# Shaping a minibinder against DinB

The binder covers a largely helical surface of the DNA damage-inducible protein DinB from Schleiferiaceae, where charged and nonpolar side chains lie beside the loop that ends the target's chain. Nothing here is measured: structures and outcomes alike are computed predictions.

Target sequence: MHFKKPQPTDVPAFYQGYIASLPDGHVLNLMELGKKRMTDMLSSLEPKDLNTSYQAGKWTLAQVIRHVIDAETVFLYRALTMSRRDSTELPSFDENSWADSTALNAQLLSPSALLRDYLLIRNLSINTFSRMTVDELFFRGRASSFETCANDLAFIITGHEYHHLNVIGERYIKF

Starting minibinder, 65 residues: SRRRSAFIDAMPLFLAARPKARGEGKERLNDKFRKVQEVFKANPDDPALDGLIADFTAEANKALQ

Computed backbone of the complex, before any changes:
Amino acid sequence: MHFKKPQPTDVPAFYQGYIASLPDGHVLNLMELGKKRMTDMLSSLEPKDLNTSYQAGKWTLAQVIRHVIDAETVFLYRALTMSRRDSTELPSFDENSWADSTALNAQLLSPSALLRDYLLIRNLSINTFSRMTVDELFFRGRASSFETCANDLAFIITGHEYHHLNVIGERYIKF
Amino acid sequence: SRRRSAFIDAMPLFLAARPKARGEGKERLNDKFRKVQEVFKANPDDPALDGLIADFTAEANKALQ
Repeated sequence: MHFKKPQPTDVPAFYQGYIASLPDGHVLNLMELGKKRMTDMLSSLEPKDLNTSYQAGKWTLAQVIRHVIDAETVFLYRALTMSRRDSTELPSFDENSWADSTALNAQLLSPSALLRDYLLIRNLSINTFSRMTVDELFFRGRASSFETCANDLAFIITGHEYHHLNVIGERYIKF
Repeated sequence: SRRRSAFIDAMPLFLAARPKARGEGKERLNDKFRKVQEVFKANPDDPALDGLIADFTAEANKALQ
């Protein structure tokens, strides 16, 4: 198979925890599993769940989920760029500034908007990665002052989501 | 790990069962999921999670019937 789970030394320190926490398996299958998990969760959440946080100053659950969607969009763009053998340095993004901005637009944070936008980006990710050749997957480019490739970004997308699903279950579930 | 995956799978099950549980069944459901959360937070690889998640799952499935 084309994809290879990176070793910690193959990715920046910031991403190593996302990779280390992933179960074994084909990364596209892990993306499909993540899609099922997010869909099941979003289908069961009510607006009151989405509009609260576990602590003052922390993101609401809706902001966490929107962050997962927005971050996947950025990671997929980086993977696409590198798969085109474009070595242009790509910028970082300020996740707190973005979360603050999305909180000002309630249309982005409803259950239906979160579910629809999540499915759009996840399905595009699966289709995009599934069509990459080995050479496209492993072309080294730069983003956020780090060297990486589309292969590693597929695992980063999946691990980032897995991390946030754990945090949601641990801290965001109301009784 | 399989325990982390099992925890992530337990979360949507709780959310589905939560509006269906009644009376003492609601208290049991909440207490069992809370115990899973507490143990997971302390050690996501704790072997006790296997039994706690199974016990929670049985309660959630009862509420969904």

The binder meets the target through its first two helices. Each round compares one binder substitution with the baseline, the best design so far.

## Round 1: arginine in place of Gln37

Which is predicted to bind more strongly, the Arg37 variant or the starting design?

Result: The variant, which becomes the baseline. On the second helix, glutamine touches target Phe175 and hydrogen-bonds to the backbone of Gly169. Arginine keeps the Phe175 contact, bonds to the target's Ile173 backbone instead and lies against Glu170. Its reach and positive charge probably suit this acidic neighbourhood.

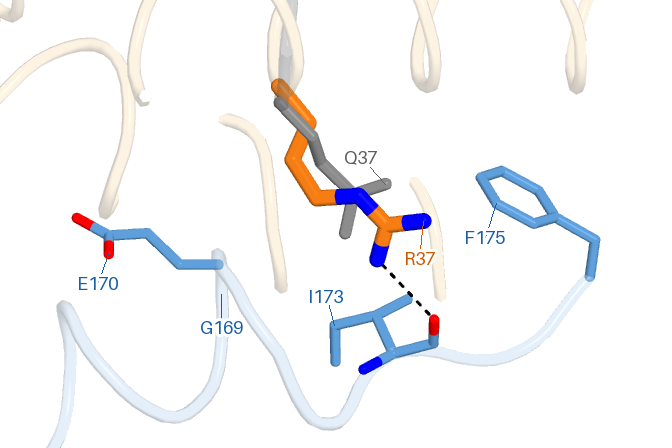
Binder Gln37 (gray) and its arginine replacement (orange), with target Gly169, Glu170, Ile173 and Phe175 (blue). Throughout, dashed lines are the polar contacts of just the one model drawn; a bond that most other predictions lack is treated as absent in the text.

## Round 2: lysine in place of Arg18

Is binding preserved with lysine at this first-helix position?

Result: No, predicted binding drops sharply, and arginine stays. Both side chains hydrogen-bond to the backbone of target Lys174, but lysine, while touching Phe175, loses the salt bridge to Asp49. Arginine's broad, forked tip seems better able to serve both partners at once.

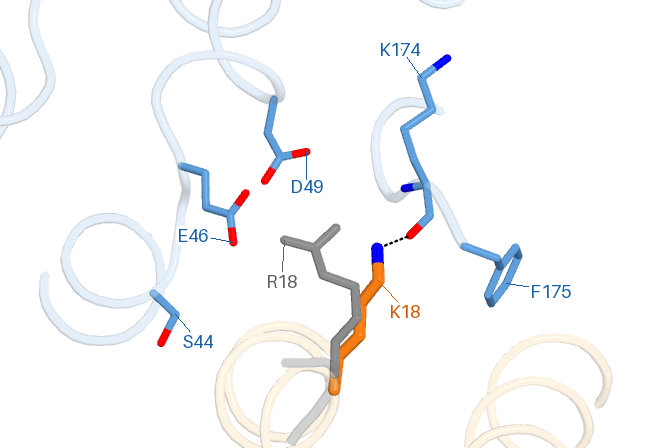
Lysine in place of Arg18, with target Asp49, Lys174 and Phe175.

## Round 3: tyrosine in place of Phe40

Does the Tyr40 variant retain, exceed or fall short of the baseline's binding?

Result: It is predicted to exceed it, and tyrosine is carried forward. This second-helix ring still rests against target Glu170, and now also contacts and hydrogen-bonds to Asn166. The added hydroxyl likely helps by giving that amide a polar partner.

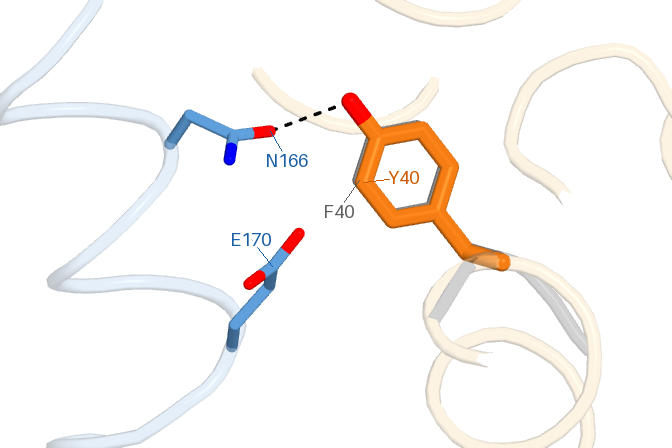
Tyrosine in place of Phe40, with target Asn166 and Glu170.

## Round 4: glutamine in place of Ser5

What is the binding outcome of glutamine at position 5?

Result: No meaningful shift is predicted, so serine stays. Early in the first helix, serine hydrogen-bonds to target Tyr162 through both side chain and backbone. Glutamine reaches target Pro23 and bonds to Arg37 and Tyr162, but the backbone bond disappears. Gains and losses may cancel.

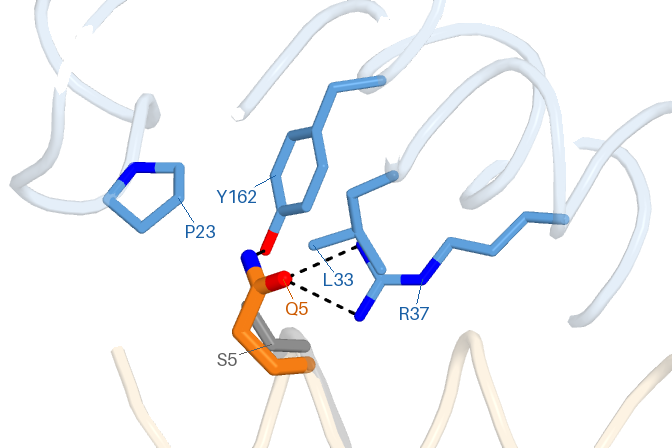
Glutamine in place of Ser5, with target Pro23, Arg37 and Tyr162.

## Round 5: glutamine in place of Asn30

How does glutamine at position 30 alter recognition of the target?

Result: Modelled recognition is essentially unchanged, and asparagine remains. Either amide leans from the second helix onto target Phe175, and the extra length finds no new partner.

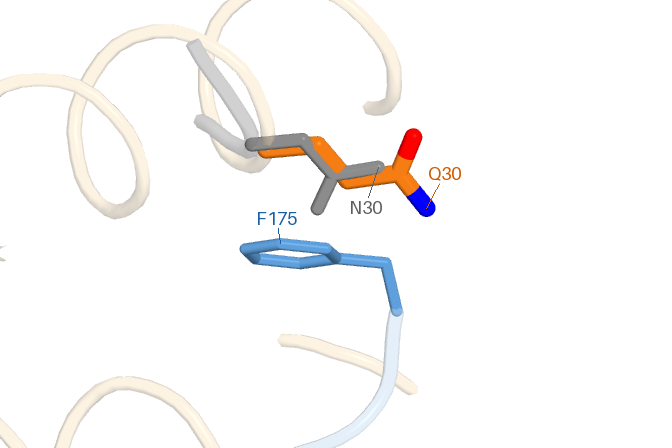
Glutamine in place of Asn30, with target Phe175.

## Round 6: glutamate in place of Pro12

Which binds more strongly, the Glu12 variant or the baseline?

Result: They look equivalent in the prediction, so proline stays. In the first helix, proline touches target Asp40 and Met41. Glutamate contacts target Arg37 and Met41 and hydrogen-bonds to the latter's backbone, but repulsion from Asp40 may offset this. Contacts also shift at binder Ser1, Ser5 and Tyr40.

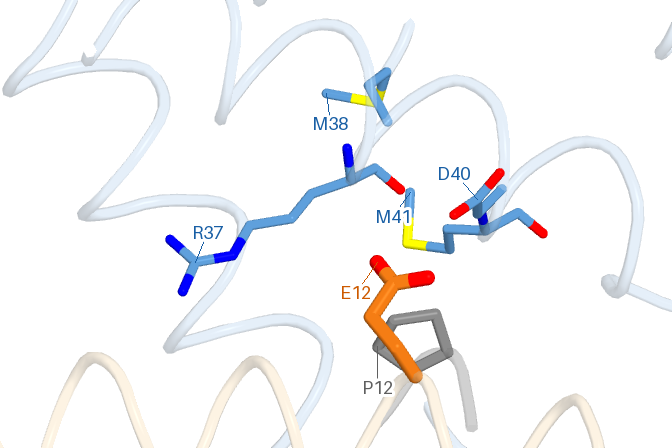
Glutamate in place of Pro12, with target Arg37, Asp40 and Met41.

## Round 7: aspartate in place of Ile8

Is binding preserved with aspartate at position 8?

Result: No, computed binding is greatly reduced, and isoleucine is kept. From the first helix, isoleucine nestles among target Arg37, Tyr162, Leu165 and Asn166. Aspartate only grazes Tyr162 and Asn166, and binder Ser5 loses its hydrogen bonds to Tyr162. A short, charged side chain appears unable to supply the nonpolar contact here.

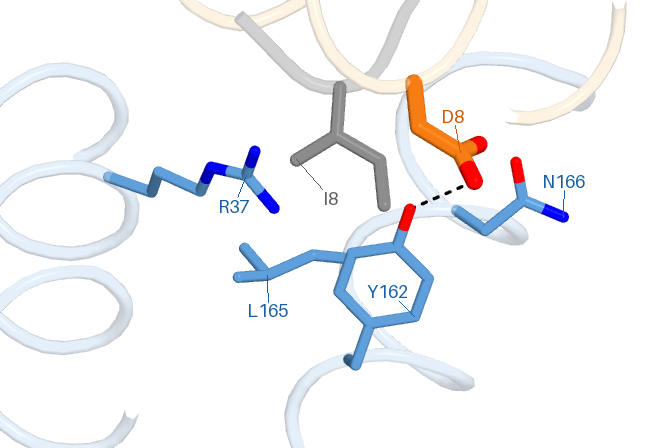
Aspartate in place of Ile8, with target Arg37, Tyr162, Leu165 and Asn166.

## Round 8: lysine in place of Pro12

Does the Lys12 variant retain, exceed or fall short of the baseline's binding?

Result: It is predicted to fall far short and is dropped. The variant cannot be placed reliably on the target, so what replaces proline's contacts with Asp40 and Met41 is unknown. Repulsion from target Arg37 is possible, but no contacts establish it.

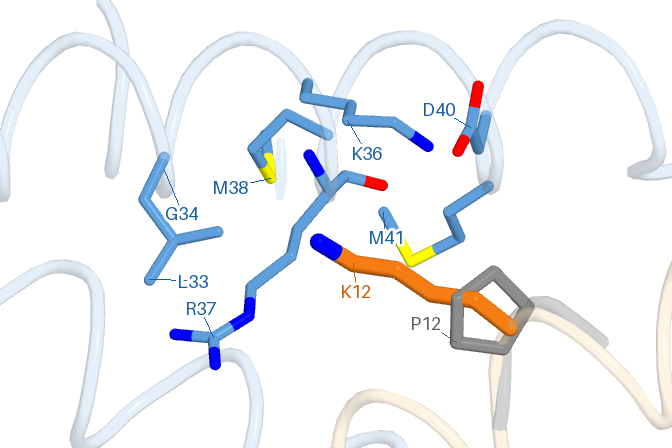
Lysine in place of Pro12, laid onto the baseline's pose, with target Lys36, Arg37, Asp40 and Met41.

## Round 9: glycine in place of Ser1

What is the binding outcome of starting the chain with glycine?

Result: No real change is expected, and serine stays. In the binder's opening loop, serine only brushes target Ser21 and Tyr162, and glycine just Ser21. There seems to be little contact to lose.

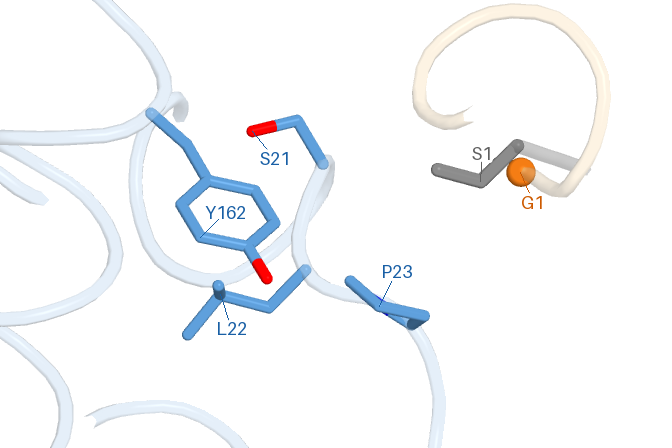
Glycine in place of Ser1, with target Ser21 and Tyr162.

## Round 10: valine in place of Ile8

How does valine at position 8 alter recognition?

Result: Predicted recognition is about the same, so isoleucine remains. Valine gives up target Asn166 but still meets Arg37, Tyr162 and Leu165. Unlike aspartate, it keeps a branched hydrocarbon surface, which is probably what this site needs.

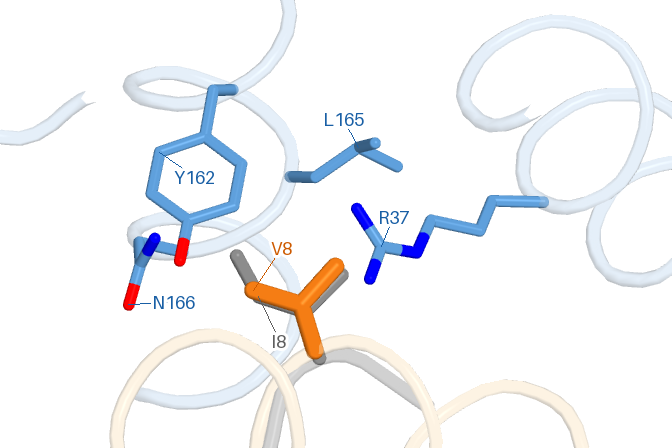
Valine in place of Ile8, with target Arg37, Tyr162, Leu165 and Asn166.

## Round 11: alanine in place of Phe33

Which binds more strongly, the Ala33 variant or the baseline?

Result: The baseline, by a wide predicted margin, so phenylalanine stays. Its ring extends from the second helix to target Ile173 and Phe175, whereas alanine meets only Phe175. That target residue trades binder Asn30 and Arg34 for Phe7, Ala10 and Met11, and binder Arg18 loses its bond to the Lys174 backbone. The ring's bulk may hold the target's terminal loop in position.

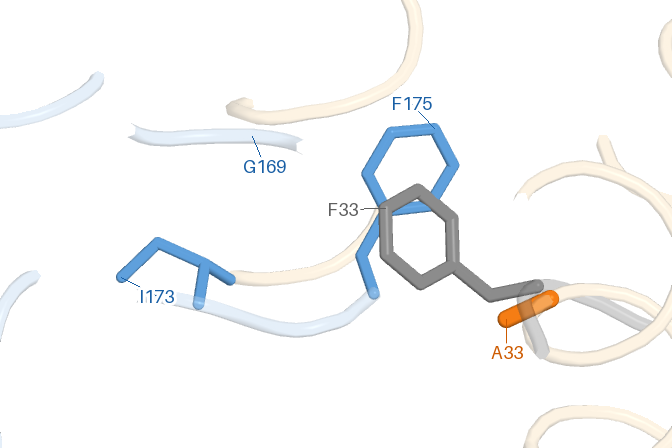
Alanine in place of Phe33, with target Gly169, Ile173 and Phe175.

## Round 12: glutamate in place of Asp9

Is binding preserved with glutamate at this first-helix position?

Result: No, predicted binding is reduced, and aspartate is kept. Both acids form a salt bridge with target Arg37, and glutamate also lies against it. However, binder Ser5 loses its backbone hydrogen bond to target Tyr162, suggesting that the longer side chain nudges the start of the helix.

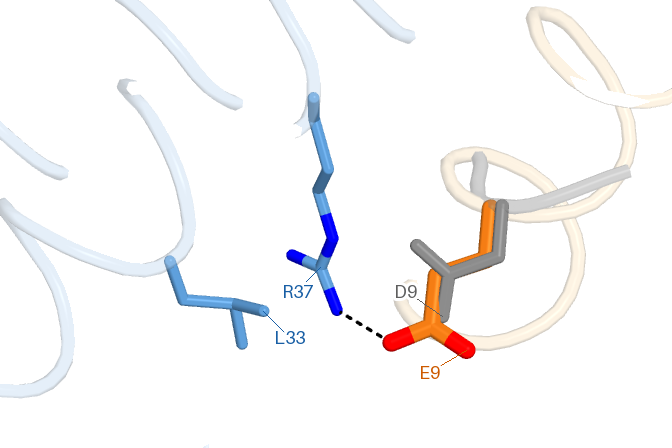
Glutamate in place of Asp9, with target Leu33 and Arg37.

## Round 13: glutamate in place of Arg18

Does the Glu18 variant retain, exceed or fall short of the baseline's binding?

Result: Its computed binding falls far short, and arginine stays. No dependable bound arrangement emerges to compare with arginine's bonds to target Asp49 and Lys174. An acid would presumably repel Asp49, which fits the earlier setback when lysine loses that salt bridge.

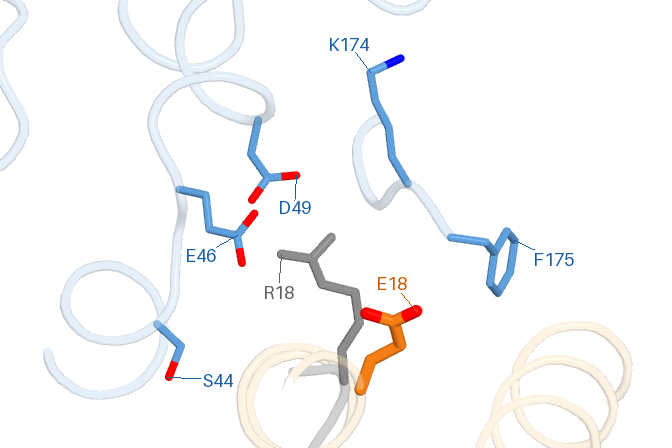
Glutamate in place of Arg18, laid onto the baseline's pose, with target Glu46, Asp49 and Lys174.

## Round 14: arginine in place of Lys41

What is the binding outcome of arginine at position 41?

Result: No meaningful shift is predicted, and lysine remains. Both reach from the second helix to target Glu170. Arginine adds a hydrogen bond to that residue's backbone, perhaps worth little more than the bonds to water it replaces.

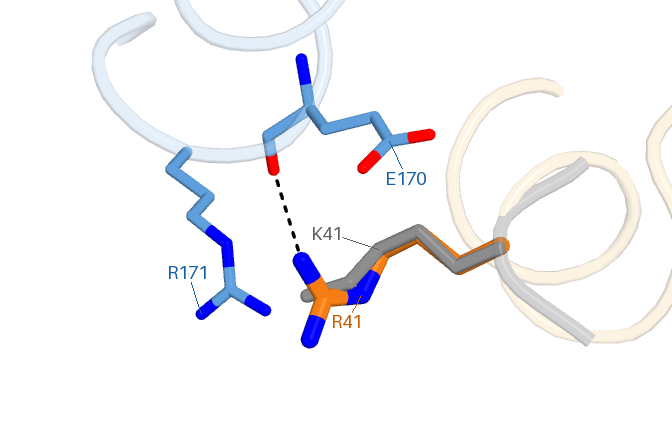
Arginine in place of Lys41, with target Glu170 and Arg171.

## Round 15: tyrosine in place of Arg37

How does tyrosine at binder position 37 alter recognition?

Result: Modelled recognition worsens greatly, so arginine stays. Tyrosine still touches target Glu170 and Phe175 but lacks the hydrogen bond to the Ile173 backbone, and binder Ser5, Phe7 and Phe33 also lose contacts. As the comparison with glutamine suggests, arginine's charge and backbone bond seem to matter.

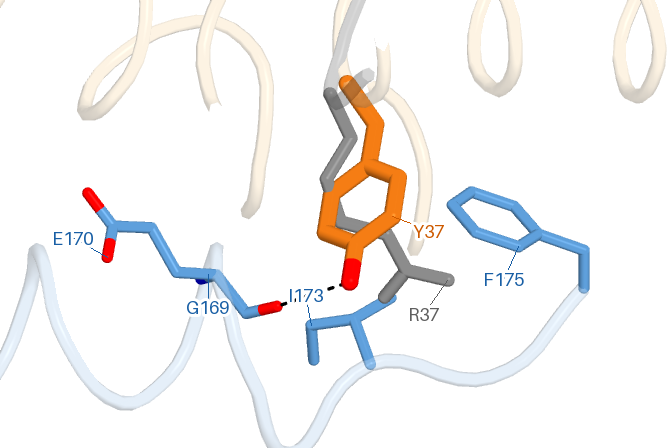
Tyrosine in place of binder Arg37, with target Glu170, Ile173 and Phe175.

## Round 16: isoleucine in place of Pro12

Which binds more strongly, the Ile12 variant or the baseline?

Result: The variant is predicted to be stronger and becomes the baseline. Isoleucine keeps proline's contact with target Asp40 and exchanges Met41 for Arg37. Binder Ser1 gains a backbone hydrogen bond to target Tyr162, while Tyr40 loses some contact with target Asn166. Removing proline may steady the helix, but glutamate and lysine remove it too without benefit, so an uncharged, nonpolar side chain probably contributes.

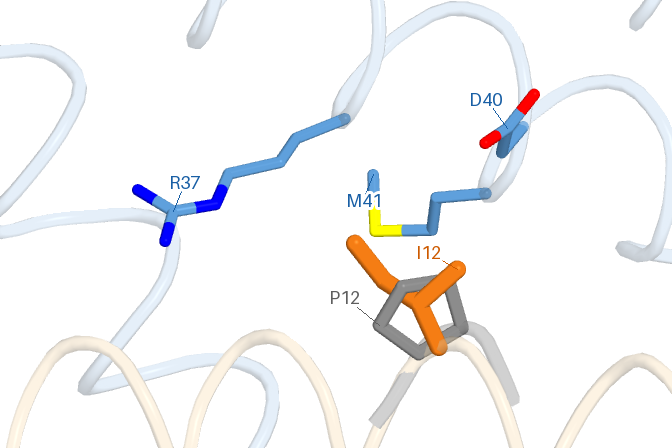
Isoleucine in place of Pro12, with target Arg37, Asp40 and Met41.

## The final design

The best design carries isoleucine in place of Pro12, arginine in place of Gln37 and tyrosine in place of Phe40. It is predicted to bind far better than the start, with a confidently modelled interface.

Final sequence: SRRRSAFIDAMILFLAARPKARGEGKERLNDKFRKVREVYKANPDDPALDGLIADFTAEANKALQ

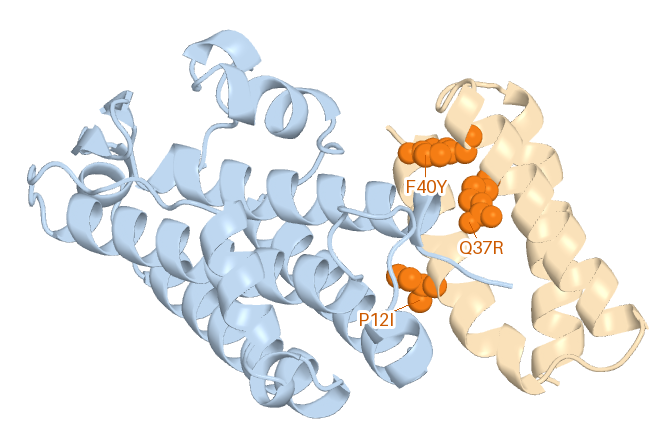
The final complex, with the target pale blue, the binder pale orange and the substituted side chains as orange spheres.

## What does this target want from a binder?

At the target's terminal loop, the predictions favor a bulky ring at binder position 33 against Ile173 and Phe175, supported by two arginines. Binder Arg18 links target Asp49 to the Lys174 backbone, and binder Arg37 spans Glu170 and the Ile173 backbone.

Along the target's helices, they favor isoleucine or valine at binder position 8, aspartate at 9, isoleucine at 12 and tyrosine at 40. Binder Phe7, Met11, Phe14 and Leu15 add nonpolar contact, though no substitution tests them. Positions 1, 5, 30 and 41 tolerate the changes tried without gain.

The predictions argue against aspartate at 8, lysine at 12, glutamate at 18, alanine at 33 and tyrosine at 37. Keeping the charge is no guarantee either: lysine at 18 and glutamate at 9 both weaken predicted binding.